Engineer: The target is a DUF3630 domain-containing protein from Hymenobacter, possibly just one domain of it. The binder is a nanobody, numbered sequentially along its chain.

Target sequence: MVKINRVNGYNELIIDDNCDYSFFYSTADKLETRFNVAFINKLDGLDTLYWIFRYEGALFVLHYNIYLGVSVYPANLEKATDRENHLLNDIANWWQTN

Starting nanobody: QVQLQESGGGLVQPGGSLRLSCAASGTIISSSDMGWYRQAPGKERELVASIFPPGRTYYAESVEGRFTISRDNVKNTLYLQMNSLKPEDTAMYYCRDQLTESWGQGTQVTVSS

Predicted starting complex, target first:
Amino acid sequence: MVKINRVNGYNELIIDDNCDYSFFYSTADKLETRFNVAFINKLDGLDTLYWIFRYEGALFVLHYNIYLGVSVYPANLEKATDRENHLLNDIANWWQTN
Amino acid sequence: QVQLQESGGGLVQPGGSLRLSCAASGTIISSSDMGWYRQAPGKERELVASIFPPGRTYYAESVEGRFTISRDNVKNTLYLQMNSLKPEDTAMYYCRDQLTESWGQGTQVTVSS
């Protein structure tokens, strides 16, 4: 079940907080092929993955952490604008109906 | 070049408290997955607590409710507040930047009566 969380002054869309790398890659594929975004930067660590994509002129991180699961948040972090935080709702609504 | 320097360890009696610090340079801790790990003699290194950019945290079951991970973005410093310390918490404690796979040198925590 997806949900939006706000702990550090900007929104985080939690897609699945108990999953593995396989789920991250299927999530990335779904965003790319069905939500029609492109990943412009991919940073792969041992326990974490950071893949940046553009949506409606803003940058978002698709994030995986072995302990925290898969989520999406604005690449601007605490400097995220109201618009960037609102766009995350669009992604959440899309995810819930697809 | 990422550098992580832990401090704040020491000898403390059971039930006591310590606050560990990890000063970072060459990385911005608020944009990375950061964690505290520990290794007791003869044991494998284990995760204690982690925090990632949105501020969501994870705690090992053995420390949940007693330890708190936090960060100060102005000082670029990661913290571990350890309360209600037990002899089982005795270990070398390490700070890790999970994105860059950088580790500090460690700070010793010894809980003994």

What is the site like?

Analyst: It is mostly strands, bearing target Glu12, Thr48, Tyr50, His63, Asn65 and Leu68, with Asp47 and Tyr67 in adjoining loops. Every structure and binding verdict here is computed, not measured.

Engineer: Mutations are always in the nanobody, and the residues they contact are the target's. Take I28D, F52I and P54T. Ile28 in CDR1 has no steady partner. In CDR2, Phe52 rests on Leu68, while Pro54 lies against Tyr10, Glu12 and Tyr73 and bonds backbone to backbone with Asn8. Does this variant retain, exceed or fall short of the starting binding?

Analyst: It is predicted to exceed it, becoming the incumbent, our best so far. Ile52 adds packing on His63 and Asn65. Thr54 keeps proline's packing and hydrogen-bonds to Glu12, though backbone bonds to Asn8 and Tyr10 disappear. Asp28 has no steady contact. Better CDR2 fit probably helps, but no mutation is isolated.

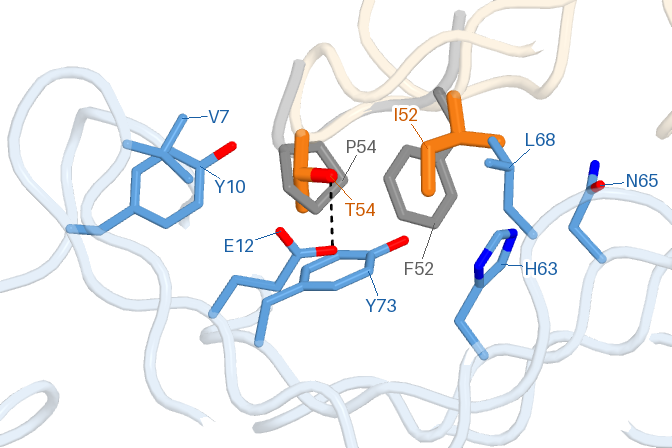
P54T and F52I near target Glu12, His63, Asn65 and Leu68, with old side chains gray, new ones orange and target residues blue. Throughout, dashed lines are the polar contacts of just the one model drawn; the text goes by what most predictions agree on, which may be fewer bonds.

Engineer: Do R56Y and Y58M in CDR2 favour complex formation? Arg56 salt-bridges Glu12, packs against Ile14 and Leu68, and hydrogen-bonds to Leu68's backbone. Tyr58 covers Tyr67 and Leu68.

Analyst: The prediction strongly disfavours it, giving no reliable pose. Tyrosine cannot replace arginine's charge pairing, a plausible cause, though Tyr58's ring goes too.

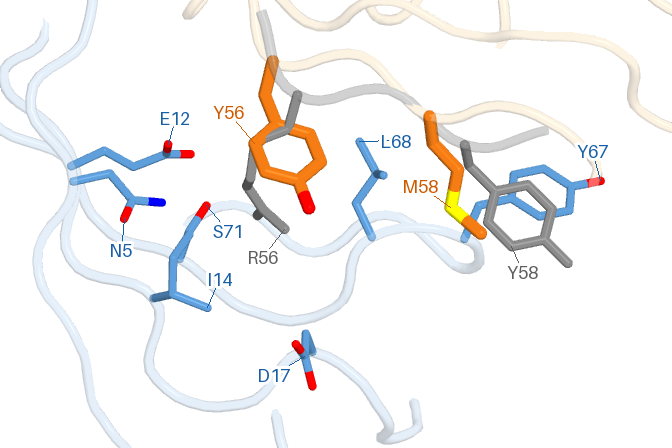
R56Y and Y58M near target Glu12, Ile14, Tyr67 and Leu68.

Engineer: Would I regret ordering S31I with I52F? Ser31 in CDR1 grazes Tyr50; Ile52 contacts His63, Asn65 and Leu68.

Analyst: Probably; predicted binding gets worse. Ile31 only brushes Tyr50 and Leu77. Phe52 loses His63, and binder Arg56 and Tyr58 each lose an interaction with Leu68, suggesting the ring disturbs its neighbours.

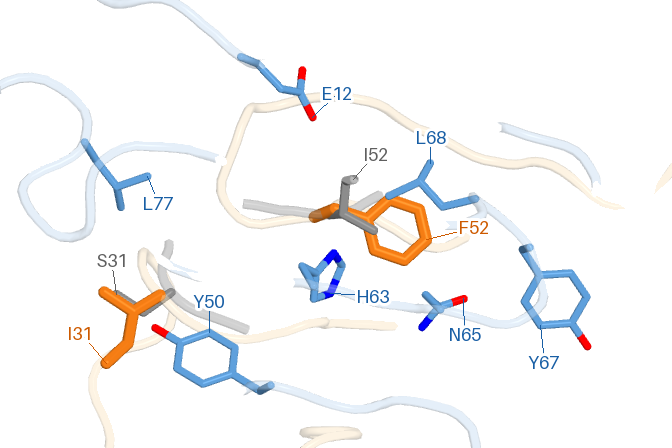
I52F and S31I near target Tyr50, His63, Asn65 and Leu68.

Engineer: R56Y with L99W replaces Glu12's salt-bridge partner and a CDR3 leucine touching Leu43 and Thr48. Does binding match the incumbent's?

Analyst: It falls far short in the prediction, without a credible placement. Losing Arg56 again implicates the salt bridge, although tryptophan's bulk could contribute.

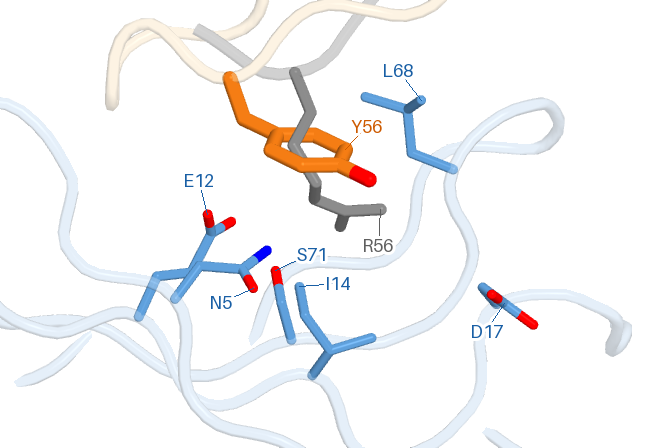
R56Y near target Glu12, Ile14 and Leu68.

Engineer: Is the complex favoured or disfavoured by D28L, L99T and E101D? Asp28 has no regular partner, Leu99 meets Leu43 and Thr48, and Glu101 in CDR3 leans on Leu46.

Analyst: Neither; computed binding is about the same, so the incumbent stays. Leu28 remains unengaged, Thr99 packs on Leu43 and Tyr50, and Asp101 scarcely reaches Leu46. Binder Asp33 loses its Thr48 hydrogen bond. These positions appear to tolerate change.

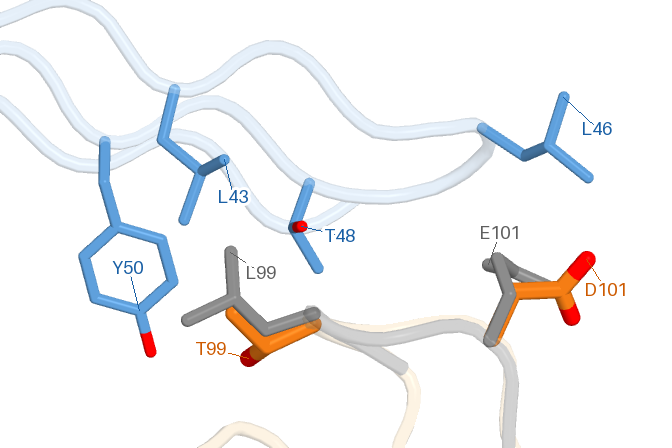
L99T and E101D near target Leu43, Leu46, Thr48 and Tyr50.

Engineer: Would S31L with Y58W be a regrettable order? Ser31 skims Tyr50, and Tyr58 lies over Tyr67 and Leu68.

Analyst: Not really; predicted binding is essentially unchanged, and neither is kept. Leu31 stays marginal, while Trp58 retains both partners. Another aromatic ring apparently serves this greasy patch equally well.

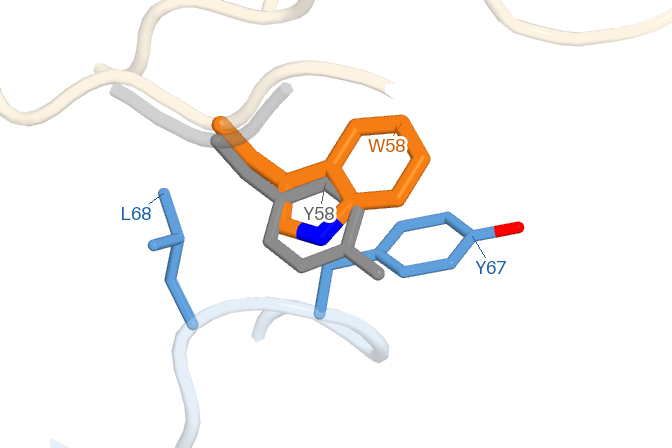
Y58W near target Tyr67 and Leu68.

Engineer: R56V and Q98R replace the arginine paired with Glu12 and a CDR3 glutamine lightly touching Asp47, Thr48, Asn65 and Tyr67. Do they retain the incumbent's binding?

Analyst: Predicted binding falls far short, and the pose is uncertain. Valine lacks arginine's reach and charge, and an arginine at 98 apparently cannot compensate.

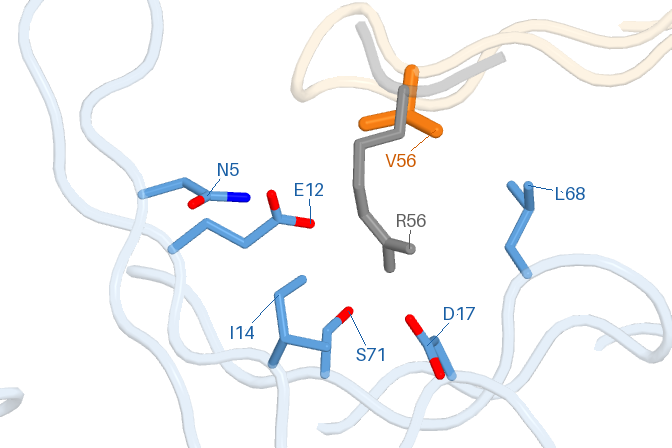
R56V near target Glu12, Ile14 and Leu68.

Engineer: Do D33G, I52P and R96M favour the complex? Asp33 in CDR1 hydrogen-bonds to Thr48, His63 and Asn65. Ile52 packs beside it, and Arg96 in CDR3 salt-bridges Asp47.

Analyst: It is heavily disfavoured in the model, with no dependable pose. Both polar attachments are removed, and proline may distort CDR2; the blame cannot be divided.

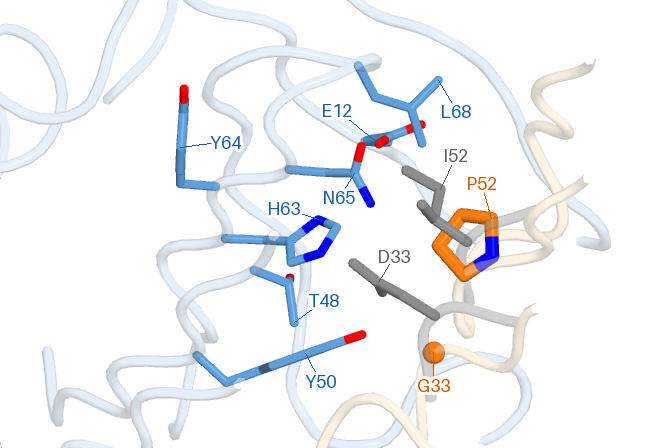
D33G and I52P near target Thr48, His63, Asn65 and Leu68.

Engineer: Would I regret S31R, D33T and L99F? Ser31 grazes Tyr50, Asp33 bonds to Thr48, His63 and Asn65, and Leu99 contacts Leu43 and Thr48.

Analyst: Probably; predicted binding is far worse. Arg31 reaches Leu77 and Ala75's backbone, and Phe99 adds Tyr50, but Thr33 keeps only the His63 bond. Peripheral gains seemingly cannot replace aspartate's network.

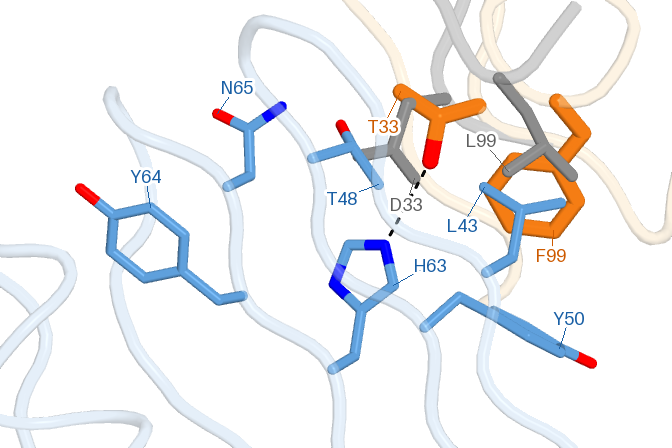
D33T and L99F near target Leu43, Thr48, Tyr50, His63 and Asn65.

Engineer: D33Y, I52T and R96F replace that networked aspartate, the isoleucine on His63, Asn65 and Leu68, and Asp47's partner. How does binding compare with the incumbent's?

Analyst: It is predicted to fall far short, with no trustworthy arrangement. Rings replacing charged residues probably suit these polar partners poorly, and threonine offers less hydrophobic surface.

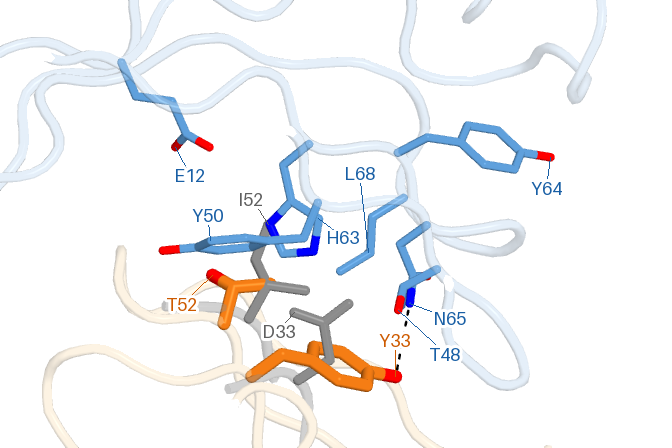
D33Y and I52T near target Thr48, His63, Asn65 and Leu68.

Engineer: Is association favoured by T54Y and T57Q in CDR2? Thr54 sits against Tyr10 and Tyr73 and bonds to Glu12; Thr57 brushes Leu68.

Analyst: It is strongly disfavoured, by prediction. Tyr54 extends to Asn11, Pro74 and Leu77, bonding to Leu77's backbone instead of Glu12. Gln57 remains marginal. The broader contact doesn't explain the decline; perhaps the ring is too bulky here.

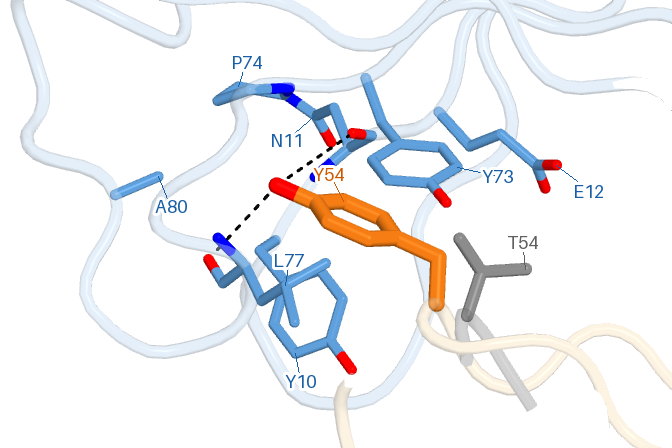
T54Y near target Tyr10, Glu12, Tyr73 and Leu77.

Engineer: Would I regret D33N, T54V and Y58M? They replace the aspartate bonding to Thr48, His63 and Asn65, the threonine bonding to Glu12, and the ring over Tyr67 and Leu68.

Analyst: Probably; modelled binding is far worse, and no convincing pose emerges. Asparagine and valine preserve shape while removing a charge and a hydroxyl, so shape may not suffice, though Y58M confounds that reading.

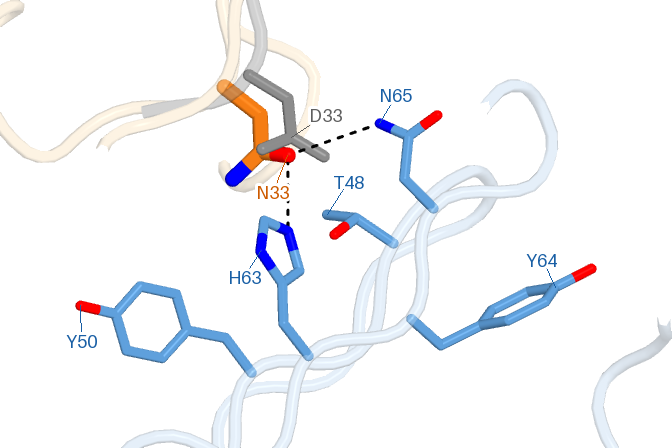
D33N near target Thr48, His63 and Asn65.

Engineer: With I52Q and Y58T, is the incumbent's binding retained? Ile52 touches His63, Asn65 and Leu68; Tyr58 touches Tyr67 and Leu68.

Analyst: The prediction falls far short. Gln52 hydrogen-bonds to His63 but loses Asn65, while Thr58 keeps both partners with a much smaller side chain. Poorer hydrophobic cover around Leu68 is a likely reason.

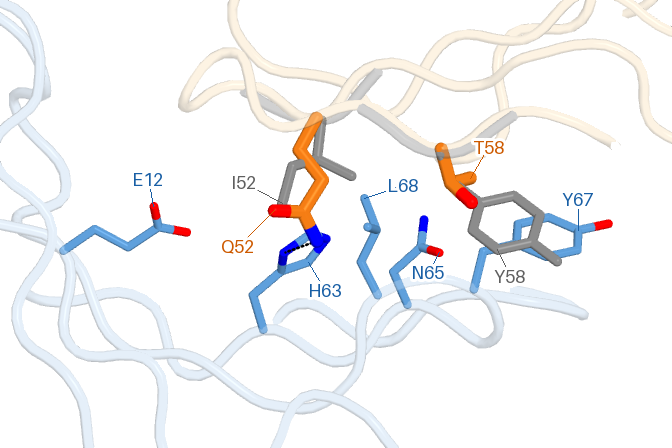
I52Q and Y58T near target His63, Asn65, Tyr67 and Leu68.

Engineer: Do T54S, T57L and R96E favour complex formation? Thr54 contacts Tyr10, Glu12 and Tyr73, Thr57 skims Leu68, and Arg96 pairs with Asp47.

Analyst: They are predicted to disfavour it. Ser54 still bonds to Glu12 and gains a backbone bond to Tyr10, but loses packing on both tyrosines. Leu57 stays peripheral, and Glu96 has no steady partner. Lost packing and the broken salt bridge could both matter.

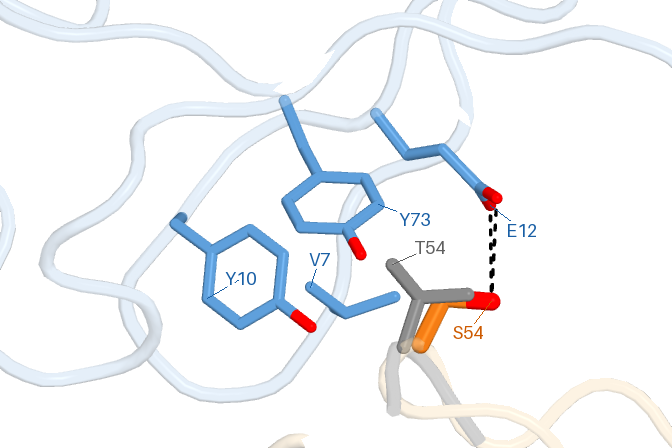
T54S near target Tyr10, Glu12 and Tyr73.

Engineer: Would I regret S32H with Q98M? Ser32 in CDR1 has no lasting contact; Gln98 grazes Asp47, Thr48, Asn65 and Tyr67.

Analyst: No, predicted binding improves, making this the incumbent. Met98 packs against Thr48 and Tyr67, while His32 brushes Tyr50. Binder Asp33 gains contact with Tyr50 and His63 but loses its Thr48 hydrogen bond. Methionine's flexible, nonpolar chain plausibly fills a gap, though histidine may share the credit.

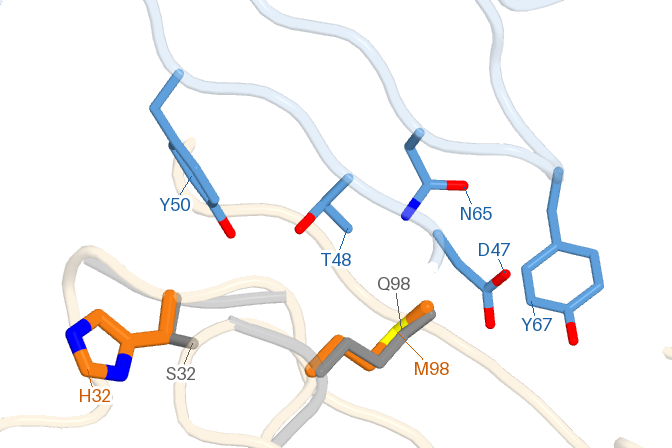
Q98M and S32H near target Thr48, Tyr50 and Tyr67.

Engineer: Do S50F and T54P exceed this incumbent? Ser50 in CDR2 rests on Tyr67; Thr54 packs on Tyr10 and Tyr73 and bonds to Glu12.

Analyst: They roughly retain its predicted binding and aren't kept. Phe50 adds Asn65 and Leu68. With Pro54, backbone bonds to Asn8 and Tyr10 return, but the Glu12 bond goes, as does binder Tyr37's bond to Tyr67. Gains and losses may cancel.

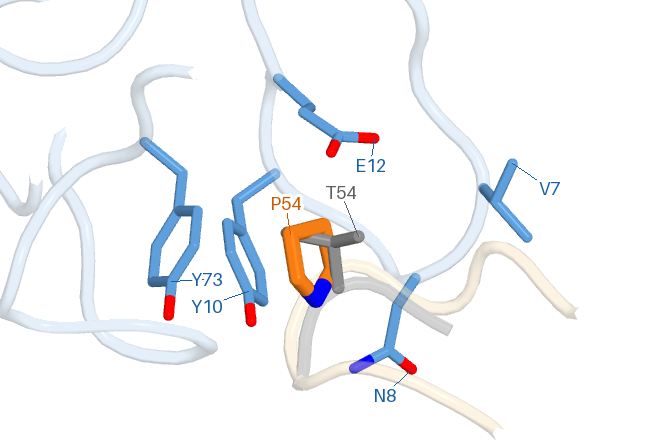
T54P near target Asn8, Tyr10, Glu12 and Tyr73.

Engineer: Is the complex favoured by S30V, D33R and Y58K? Ser30 in CDR1 brushes Leu77, Asp33 now bonds to Tyr50, His63 and Asn65, and Tyr58 covers Tyr67 and Leu68.

Analyst: The model strongly disfavours it and settles on no reliable pose. Arginine puts a long hydrogen-bond donor where a short acceptor fitted, and lysine brings charge to a hydrophobic patch; either could be responsible.

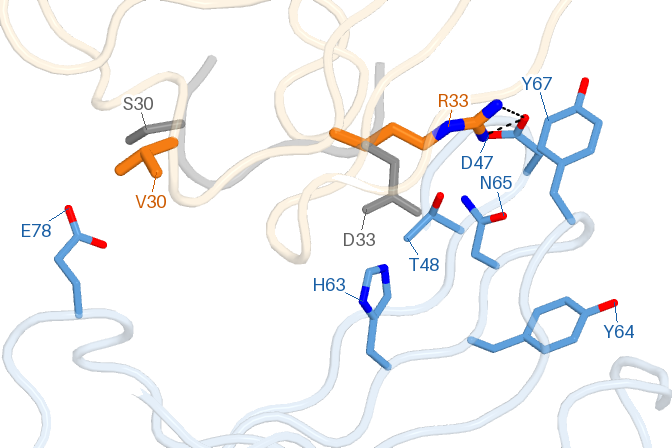
D33R and S30V near target Thr48, His63, Asn65 and Glu78.

Engineer: Would I regret S31A with D33I? Ser31 skims Tyr50 and Leu77; Asp33 bonds to Tyr50, His63 and Asn65.

Analyst: Probably; computed binding is far worse, with the placement unresolved. Since position 31 tolerates leucine, the likelier cause is Ile33, whose side chain cannot hydrogen-bond.

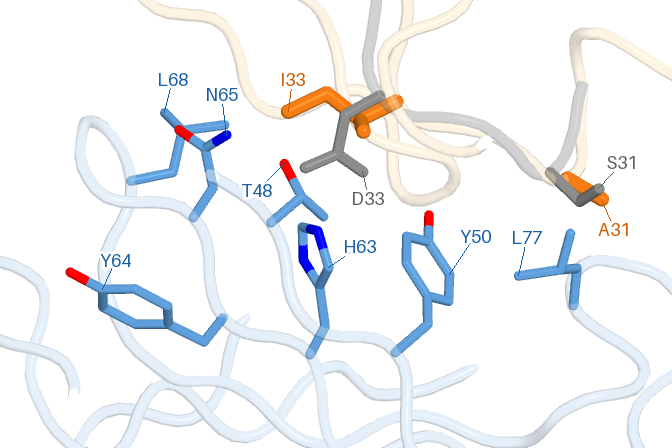
D33I and S31A near target Tyr50, His63, Asn65 and Leu77.

Engineer: D33F, T54V and R96L replace the same aspartate and the residues bonding to Glu12 and Asp47. Do they retain, exceed or fall short of the incumbent's binding?

Analyst: They fall far short in the prediction, lacking a believable pose. Each replaces a polar group with hydrocarbon, probably leaving the target's polar partners unsatisfied.

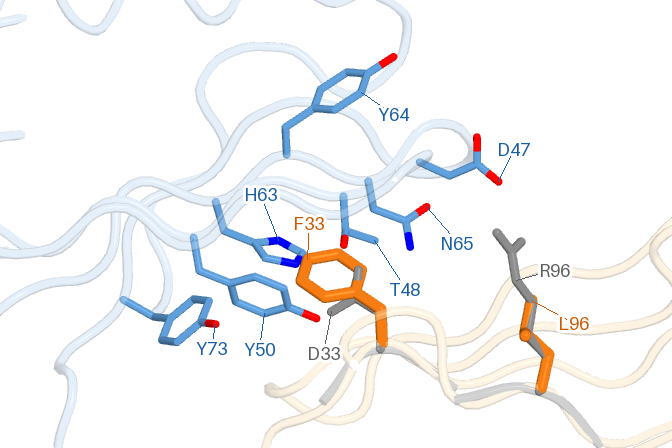
D33F and R96L near target Asp47, Tyr50, His63 and Asn65, with the variant laid onto the earlier design's pose.

Engineer: Which design is best overall?

Analyst: The one carrying I28D, S32H, F52I, P54T and Q98M. Its predicted binding is far better than the start's, with a confidently modelled interface.

Final nanobody: QVQLQESGGGLVQPGGSLRLSCAASGTDISSHDMGWYRQAPGKERELVASIIPTGRTYYAESVEGRFTISRDNVKNTLYLQMNSLKPEDTAMYYCRDMLTESWGQGTQVTVSS

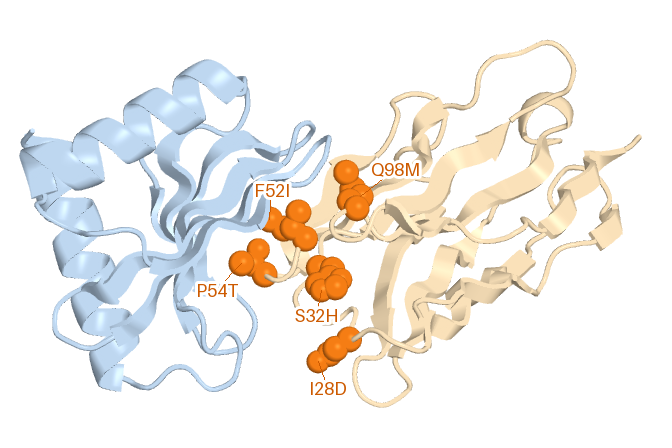
The whole final complex, with the target pale blue, the binder pale orange and side chains differing from the start as orange spheres.

Engineer: What does this target want from a binder?

Analyst: The predictions favour charged anchors surrounded by fitted packing. Keep binder Asp33 against target Tyr50, His63 and Asn65, and binder Arg56 against target Glu12. Every variant replacing either fares far worse, though always alongside other mutations. Binder Arg96 also seems worth keeping opposite target Asp47.

Around these, they favour isoleucine at binder position 52, compact threonine or proline at 54, an aromatic at 58 over target Tyr67 and Leu68, and methionine at 98, tested together with His32. Binder positions 28, 31, 99 and 101 look more forgiving. They argue against bulk at 54, small or charged replacements at 58, and trading polar anchors for hydrophobic contact.